Our target was heat shock protein 15 from Coprothermobacter, possibly just one domain of it, and our binder was a minibinder of 81 residues.

The target sequence: MRLDKFLKESGIIKRRTLAQRIIQAGYVKINGKLAKQSDPVKVDDMIEVDTPVAYTRYVVINVERPSKAELQERIKKTDDFS

The starting design: SSKEELRRFVRRNMRILRRIFRELIRELKEAGDEEKAERLLELYIIAREELEDKVEEEDATIRSLAKAFRNAYKRIAEILQ

Backbone model:
């Protein structure tokens, strides 16, 4: 599944156009590498959303039907603000 | 000279705005209000882009930029209602 679709489907970023904007701005990494909108998301990938106003990290559990509940069970608690 | 002054005005006020957004998003997440926290993140991204574009407009002034910042604060208050 494309990264931008995954962020929307998982509920990380509710709107796909906002997800695309955040990825394009360079705020999203997959496994520590800066991500592109069409990058494939796979089970066990680590996704970081690192913006000037919020930091969150996710581990991907399911790519076919990502639900918020499944992703939330794997979210690290640490929100780092710079 | 005038354009450089406008850019400094925007940079200074964007630092303040960023801190306010960061604090509000943290507080909303701690309170479990993820919906408002996401709306504020979206607003920050949009407002930053708008202000960075506005400062480069030929007719930009301190007054017009100050109004744009006040509008951003008004939108924050609307989300927090």
């Amino acid at each position: 599944m494309r990264l931008d679709k995954f962020l929307k489907e998982s509920g990380i970023i509710k709107r796909r156009t906002l997800a695309q904007r955040i990825i394009q701005a360079g705020y999203v990494k997959i496994n520590g590498k800066l991500a592109k909108q069409s990058d494939p998301v796979k089970v066990d990938d680590m996704i970081e959303v690192d913006t000037p106003v919020a930091y969150t990290r996710y581990v991907v559990i399911n790519v076919e039907r990502p639900s918020k509940a499944e992703l939330q069970e794997r979210i690290k608690k640490t929100d780092d603000f710079s | 000279s005038s354009k450089e002054e406008l850019r400094r005005f925007v940079r200074r006020n964007m630092r303040i705005l960023r801190r306010i957004f960061r604090e509000l998003i943290r507080e909303l997440k701690e309170a479990g209000d993820e919906e408002k926290a996401e709306r504020l993140l979206e607003l920050y991204i949009i407002a930053r882009e708008e202000l960075e574009d506005k400062v480069e407009e030929e007719d930009a002034t301190i007054r017009s930029l100050a109004k744009a910042f006040r509008n951003a604060y008004k939108r924050i208050a609307e989300i927090l209602q």

The site on the target ran from a loop at Ile12 to Arg15, along a helix bearing Leu18, Arg21 and Ile22, to Tyr27. It also took in the stretch from Thr51 to Thr56, and Arg74 and Phe81 near the end of the chain.

Every structure and binding outcome here came from computer prediction, with nothing measured. Each variant was made from the best design so far, which we'll call the reference, and compared with it.

## Variant 1: E38F and L41M

We began with E38F and L41M, in the binder's second helix. The starting design could not be placed reliably on the target, so neither old residue had known contacts. Predicted binding came out weaker than for the reference. The placement stayed uncertain, leaving no contacts to explain why.

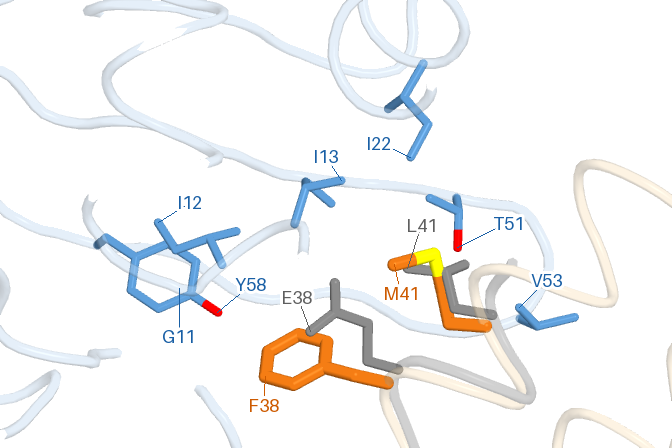
E38F and L41M with target residues including Ile13, Ile22 and Thr51, with old side chains in gray, new ones in orange and the target's residues in blue. Only one of the repeated predictions is pictured each time, with dashes for its possible hydrogen bonds; the text goes by what most predictions agree on, which may be fewer bonds.

## Variant 2: I46T and R48Q

Further along that helix came I46T and R48Q, again with no known contacts beforehand. The predicted effect on binding was strongly favorable, and this became the reference. The binder now had a defined position, with Thr46 hydrogen-bonded to the target's Arg21 and Gln48 to its Tyr27. These small or neutral polar groups may have suited that polar surface better, though we could not divide the credit.

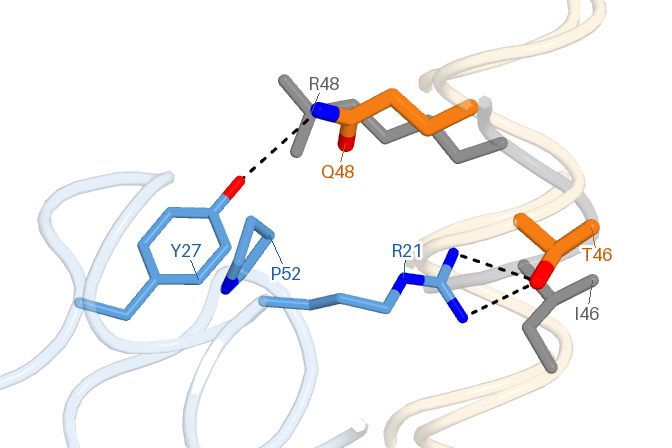
R48Q and I46T with the target's Arg21, Tyr27 and Pro52.

## Variant 3: K29Y and T46P

K29Y changed a first-helix lysine that grazed the target's Ala54 and Thr56, while T46P replaced the threonine bonded to its Arg21. The pair was a predicted setback. Tyr29 only brushed the target's Val53, and Pro46 touched Arg21 without a hydrogen bond. Some contacts formed elsewhere, but the binder's Glu49 lost its salt bridge to Arg21. Proline lacks a hydroxyl and strains helices, which may have contributed.

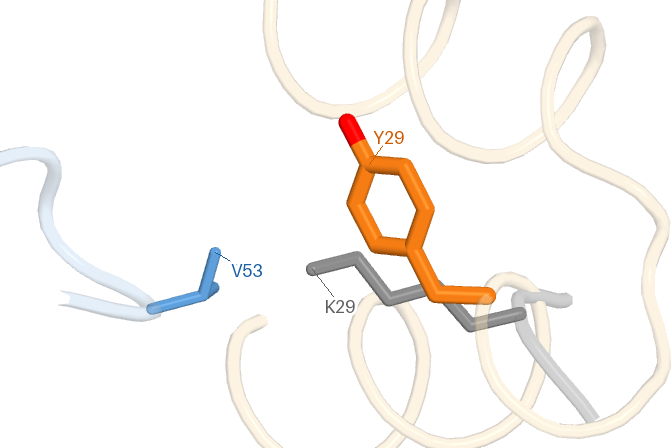
K29Y with the target's Val53, the old binder laid onto the new pose.

## Variant 4: I25W and Y44L

Next were I25W, where isoleucine rested on the target's Val53, and Y44L, where tyrosine covered its Pro52 and Val53. Predicted binding was about level with the reference, which we kept. Trp25 reached Ala54 as well as Val53, while Leu44 held only Pro52. With neighboring contacts also reshuffled, gains and losses perhaps canceled.

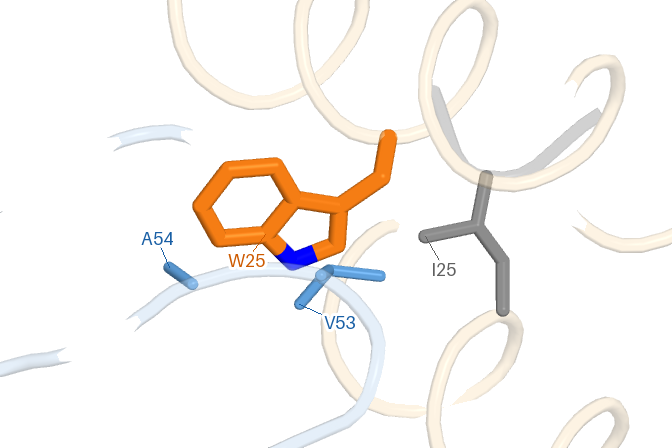
I25W with the target's Val53 and Ala54.

## Variant 5: R22E and E34D

R22E replaced an arginine that hydrogen-bonded to the backbone of the target's Pro52 and lay against its Val53 and Phe81. E34D shortened a glutamate with no lasting contact. The computed verdict was unfavorable. Glu22 kept only Val53, while Asp34 formed a salt bridge with the target's Lys68. Glutamate cannot donate a hydrogen bond to a backbone carbonyl, and that loss may have outweighed the new bridge.

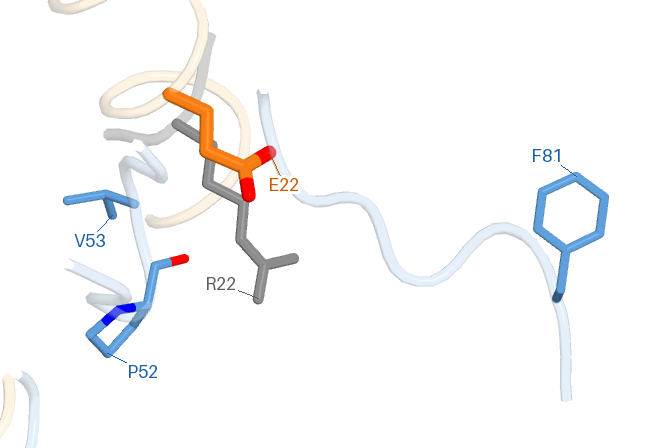
R22E with the target's Pro52, Val53 and Phe81.

## Variant 6: E34W and E38I

E34W changed that same unengaged glutamate. E38I replaced one that nestled against the target's Ile13, Lys14 and Leu18 and hydrogen-bonded to the backbone of its Lys14 and Arg15. This was a large predicted setback, and the binder no longer had a dependable position. Isoleucine could not accept those backbone bonds, a plausible cause, although the bulky tryptophan may have mattered too.

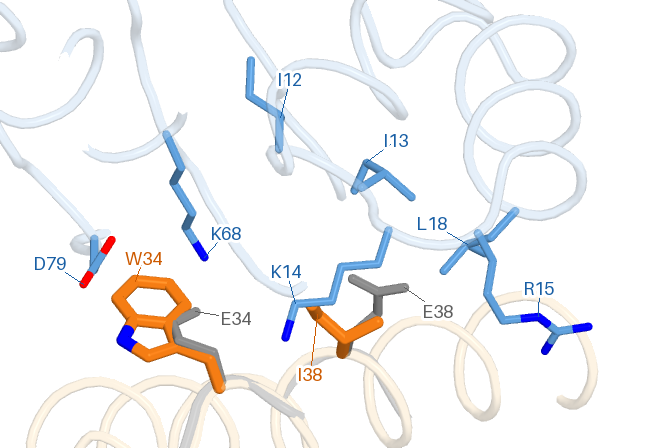
E38I and E34W laid onto the earlier design's pose, with target residues including Ile13, Lys14, Arg15 and Leu18.

## Variant 7: E49Q

E49Q came alone, at a glutamate that formed a salt bridge with the target's Arg21. Predicted binding fell below the reference. Gln49 made no persistent contact. Since glutamine is nearly the same shape, the negative charge was probably what counted.

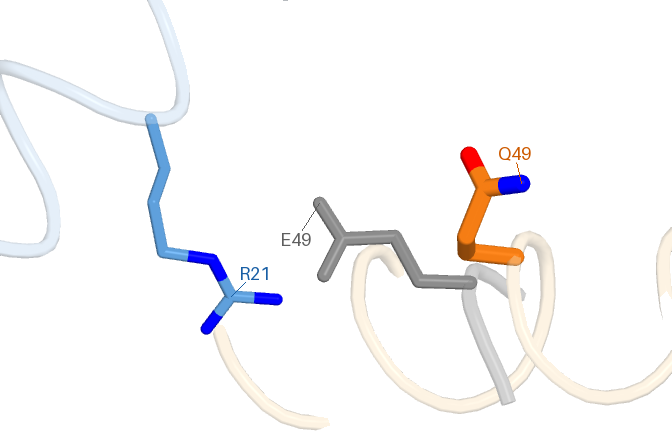
E49Q with the target's Arg21.

## Variant 8: E38Q and T46Y

E38Q altered the glutamate bonded to the target's loop backbone, and T46Y the threonine bonded to its Arg21. The prediction was strongly unfavorable, with no trustworthy placement. An amide may have held the loop less well than a carboxylate, or tyrosine may have crowded Arg21. The pair could not tell us which.

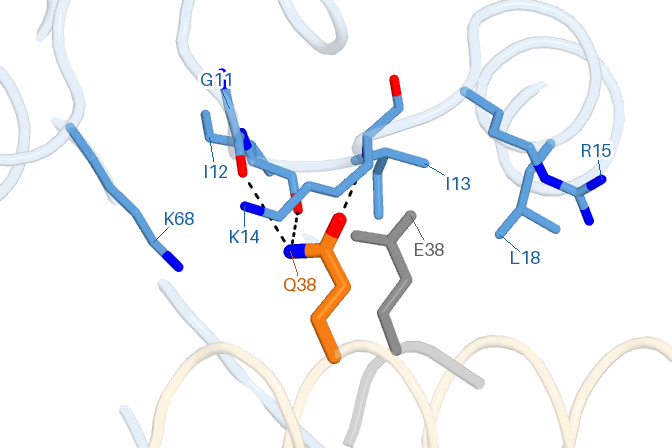
E38Q with target residues including Ile13, Lys14, Arg15 and Leu18.

## Variant 9: F21Y and L41H

F21Y changed a phenylalanine lying against the target's Val53, and L41H a leucine touching its Ile22 and Thr51. Together they were a major predicted setback, and the arrangement of the complex became uncertain. Both edits brought polar groups to a largely nonpolar contact, where shedding their water was probably costly.

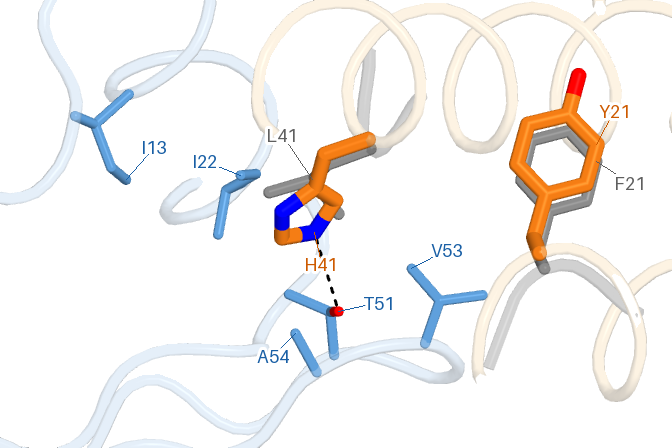
L41H and F21Y with target residues including Ile22, Thr51 and Val53.

## Variant 10: E38L

E38L was a single edit to the glutamate that gripped the backbone of the target's Lys14 and Arg15. Predicted binding was far weaker than for the reference, and the binder lost its defined position. This isolated position 38. Leucine could offer nonpolar contact, so the missing carboxylate was the likely problem.

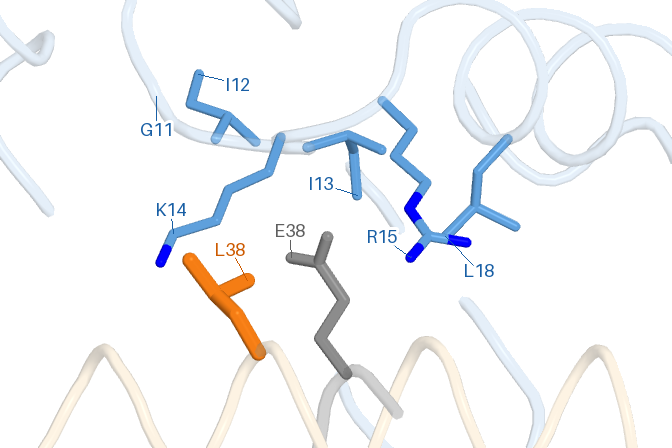
E38L with target residues including Ile13, Lys14, Arg15 and Leu18.

## Variant 11: E42G and Y44R

E42G removed a glutamate that formed salt bridges with the target's Arg15 and Arg21 and touched its Leu18. Y44R replaced the ring over its Pro52 and Val53. The computed effect was very unfavorable, and no reliable complex emerged. Glycine gave up the bridges and may have loosened the helix, while arginine brought charge to a nonpolar patch. Either could have been responsible.

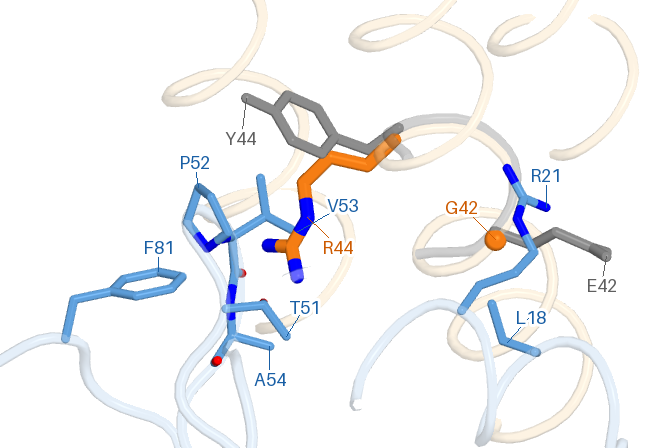
E42G and Y44R laid onto the earlier design's pose, with target residues including Leu18, Arg21, Pro52 and Val53.

## Variant 12: E49R

With E49R we returned to the binder's Glu49, a salt-bridge partner of the target's Arg21. This was a large predicted setback. Arg49 found no stable contact. Removing the charge had hurt and reversing it hurt more, as we would expect if Arg21 repelled the new side chain.

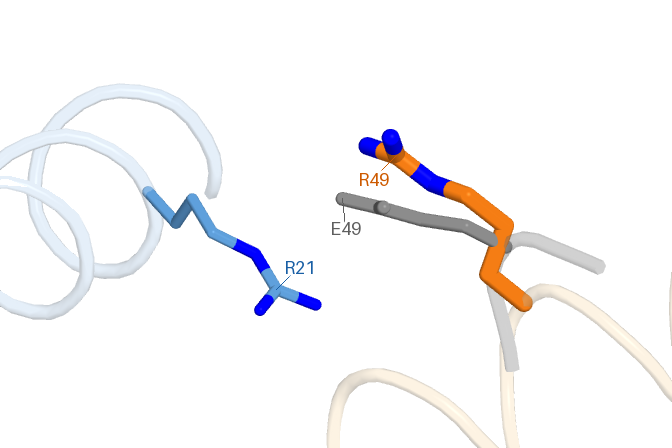
E49R with the target's Arg21.

## Variant 13: F21K and Y44I

F21K and Y44I replaced aromatic rings that both touched the target's Val53, with Tyr44 also meeting its Pro52. Predicted binding dropped far below the reference, and the binder could not be located with confidence. Lysine's charge may have suited this patch poorly, and isoleucine may have covered it less well, but neither was tested alone.

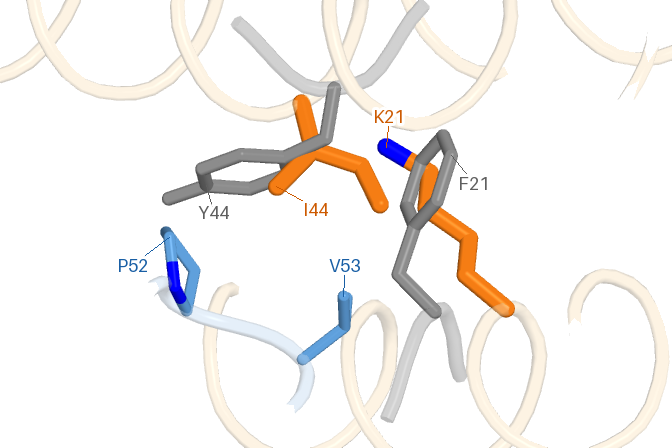
Y44I and F21K with the target's Pro52 and Val53.

## Variant 14: R22E and I45F

R22E again replaced the arginine bonded to the target's Pro52 backbone, now alongside I45F, where isoleucine leaned on the target's Tyr27. The prediction was strongly unfavorable, without a settled placement. R22E had done less harm with its earlier partner, hinting that phenylalanine was too bulky here, though the comparison was indirect.

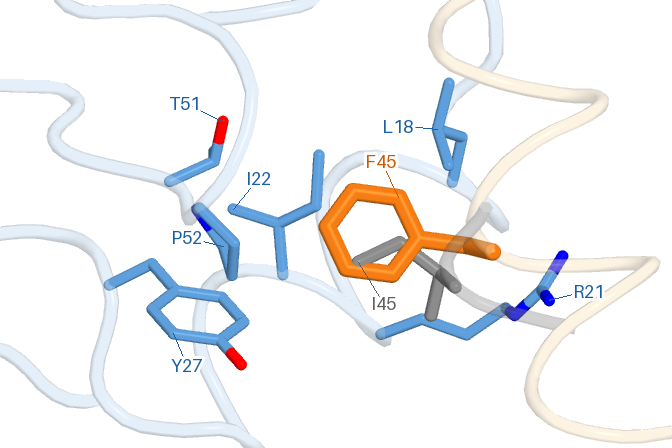
I45F with target residues including Leu18, Arg21, Ile22 and Tyr27.

## Variant 15: I45E and T46E

I45E and T46E changed the neighbors that met the target's Tyr27 and Arg21, respectively. They were a severe predicted setback, leaving the binder's position unresolved. Extra acids near an arginine were evidently not enough. Burying a charge at position 45 may have cost more than any attraction repaid.

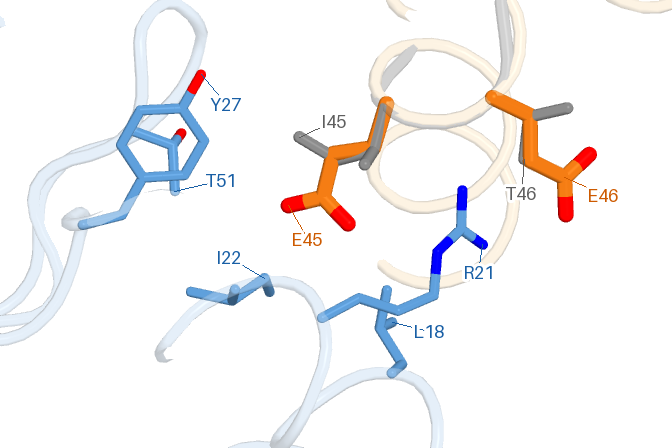
I45E and T46E laid onto the earlier design's pose, with target residues including Leu18, Arg21 and Tyr27.

## Variant 16: F21V and K29R

F21V shrank the residue against the target's Val53, and K29R replaced the lysine skimming its Ala54 and Thr56. Predicted binding was stronger than for the reference, so both edits were carried forward. Val21 kept the Val53 contact, and Arg29 added a light touch on the target's Tyr55. A compact nonpolar residue apparently sufficed at position 21, but these small contact changes did not explain the gain.

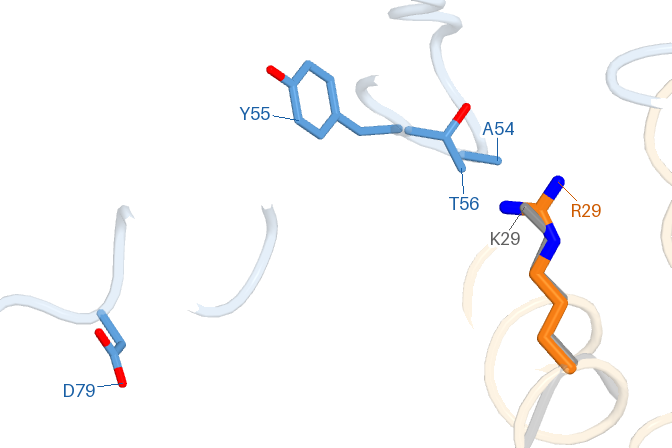
K29R with the target's Ala54, Tyr55, Thr56 and Asp79.

## Variant 17: E38Y and E42Y

E38Y and E42Y replaced the glutamates holding the target's loop backbone and its Arg15 and Arg21. The computed effect was heavily unfavorable, and no credible placement remained. Bulky neutral rings probably could not stand in for carboxylates on this positively charged surface.

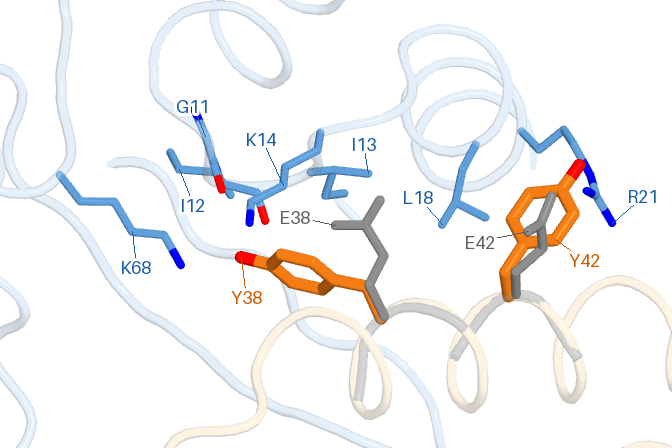
E38Y and E42Y laid onto the earlier design's pose, with target residues including Ile13, Lys14, Leu18 and Arg21.

## Variant 18: R18Q

R18Q changed a first-helix arginine that rested against the target's Pro52. It was a predicted improvement and became the reference. Gln18 kept that contact and added a hydrogen bond to the Pro52 backbone, while the binder's Leu41 gained contact with the target's Leu18. The shorter amide probably placed its donor group better.

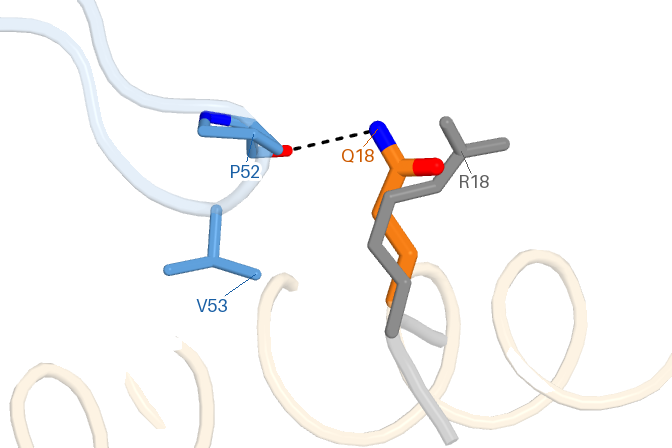
R18Q with the target's Pro52 and Val53.

## Variant 19: V21Y and E42M

V21Y enlarged the valine against the target's Val53, and E42M replaced the glutamate bridging its Arg15 and Arg21. Predicted binding was far weaker than for the reference. The binder shifted, Tyr21 had no lasting contact, and Met42 merely lay against Arg21. The binder's Gln18 also lost its backbone bond, and its Leu41 left the target's Ile22. The missing salt bridges and the larger ring may both have contributed.

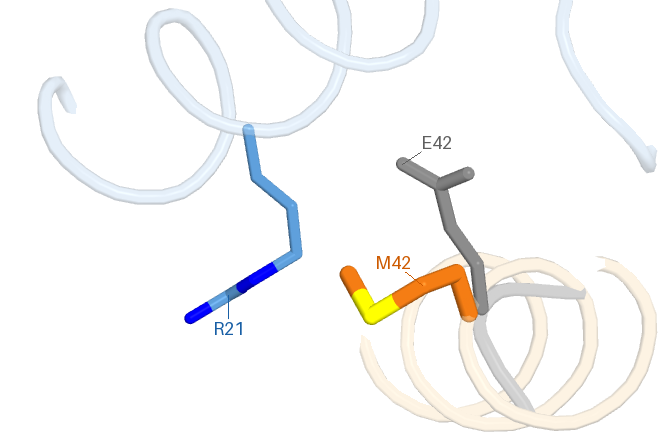
E42M with the target's Arg21, the old binder laid onto the new pose.

## What the predictions favored

The best design overall was variant 18, carrying R18Q, F21V, K29R, I46T and R48Q. It had a confidently modelled interface and far better predicted binding than the start.

Its sequence: SSKEELRRFVRRNMRILQRIVRELIRELREAGDEEKAERLLELYITAQEELEDKVEEEDATIRSLAKAFRNAYKRIAEILQ

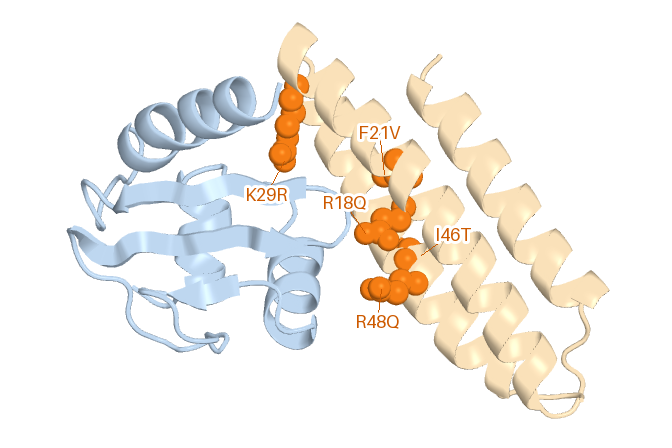
The whole final complex, with the target in pale blue, the binder in pale orange and side chains that differ from the start as orange spheres.

Above all, the predictions favored well-placed acids on the binder's second helix. Glu38 held the target's loop backbone and, in the final design, also paired with its Arg15. Glu42 bridged Arg15 and Arg21, and Glu49 met Arg21. Single edits supported positions 38 and 49, while the case for 42 rested on pairs. The binder's Glu34 also reached the target's Arg74, though that bridge went untested.

Beside those acids, the predictions favored nonpolar side chains: Leu41 and Ile45 against the target's Leu18, and Val21, Ile25 and Tyr44 around its Val53. Hydrogen bonds completed the interface, from the binder's Gln18 and Arg22 to the target's Pro52 backbone, from Thr46 to its Arg21, and from Gln48 to its Tyr27.

The clearest things to avoid were losing the carboxylate at position 38 and neutralizing or reversing the charge at 49. On the weaker evidence of paired edits, the predictions also argued against replacing Glu42, an acid at 22, polar or charged residues at 21, 41 and 45, bulky rings at 45 and 46, and proline at 46.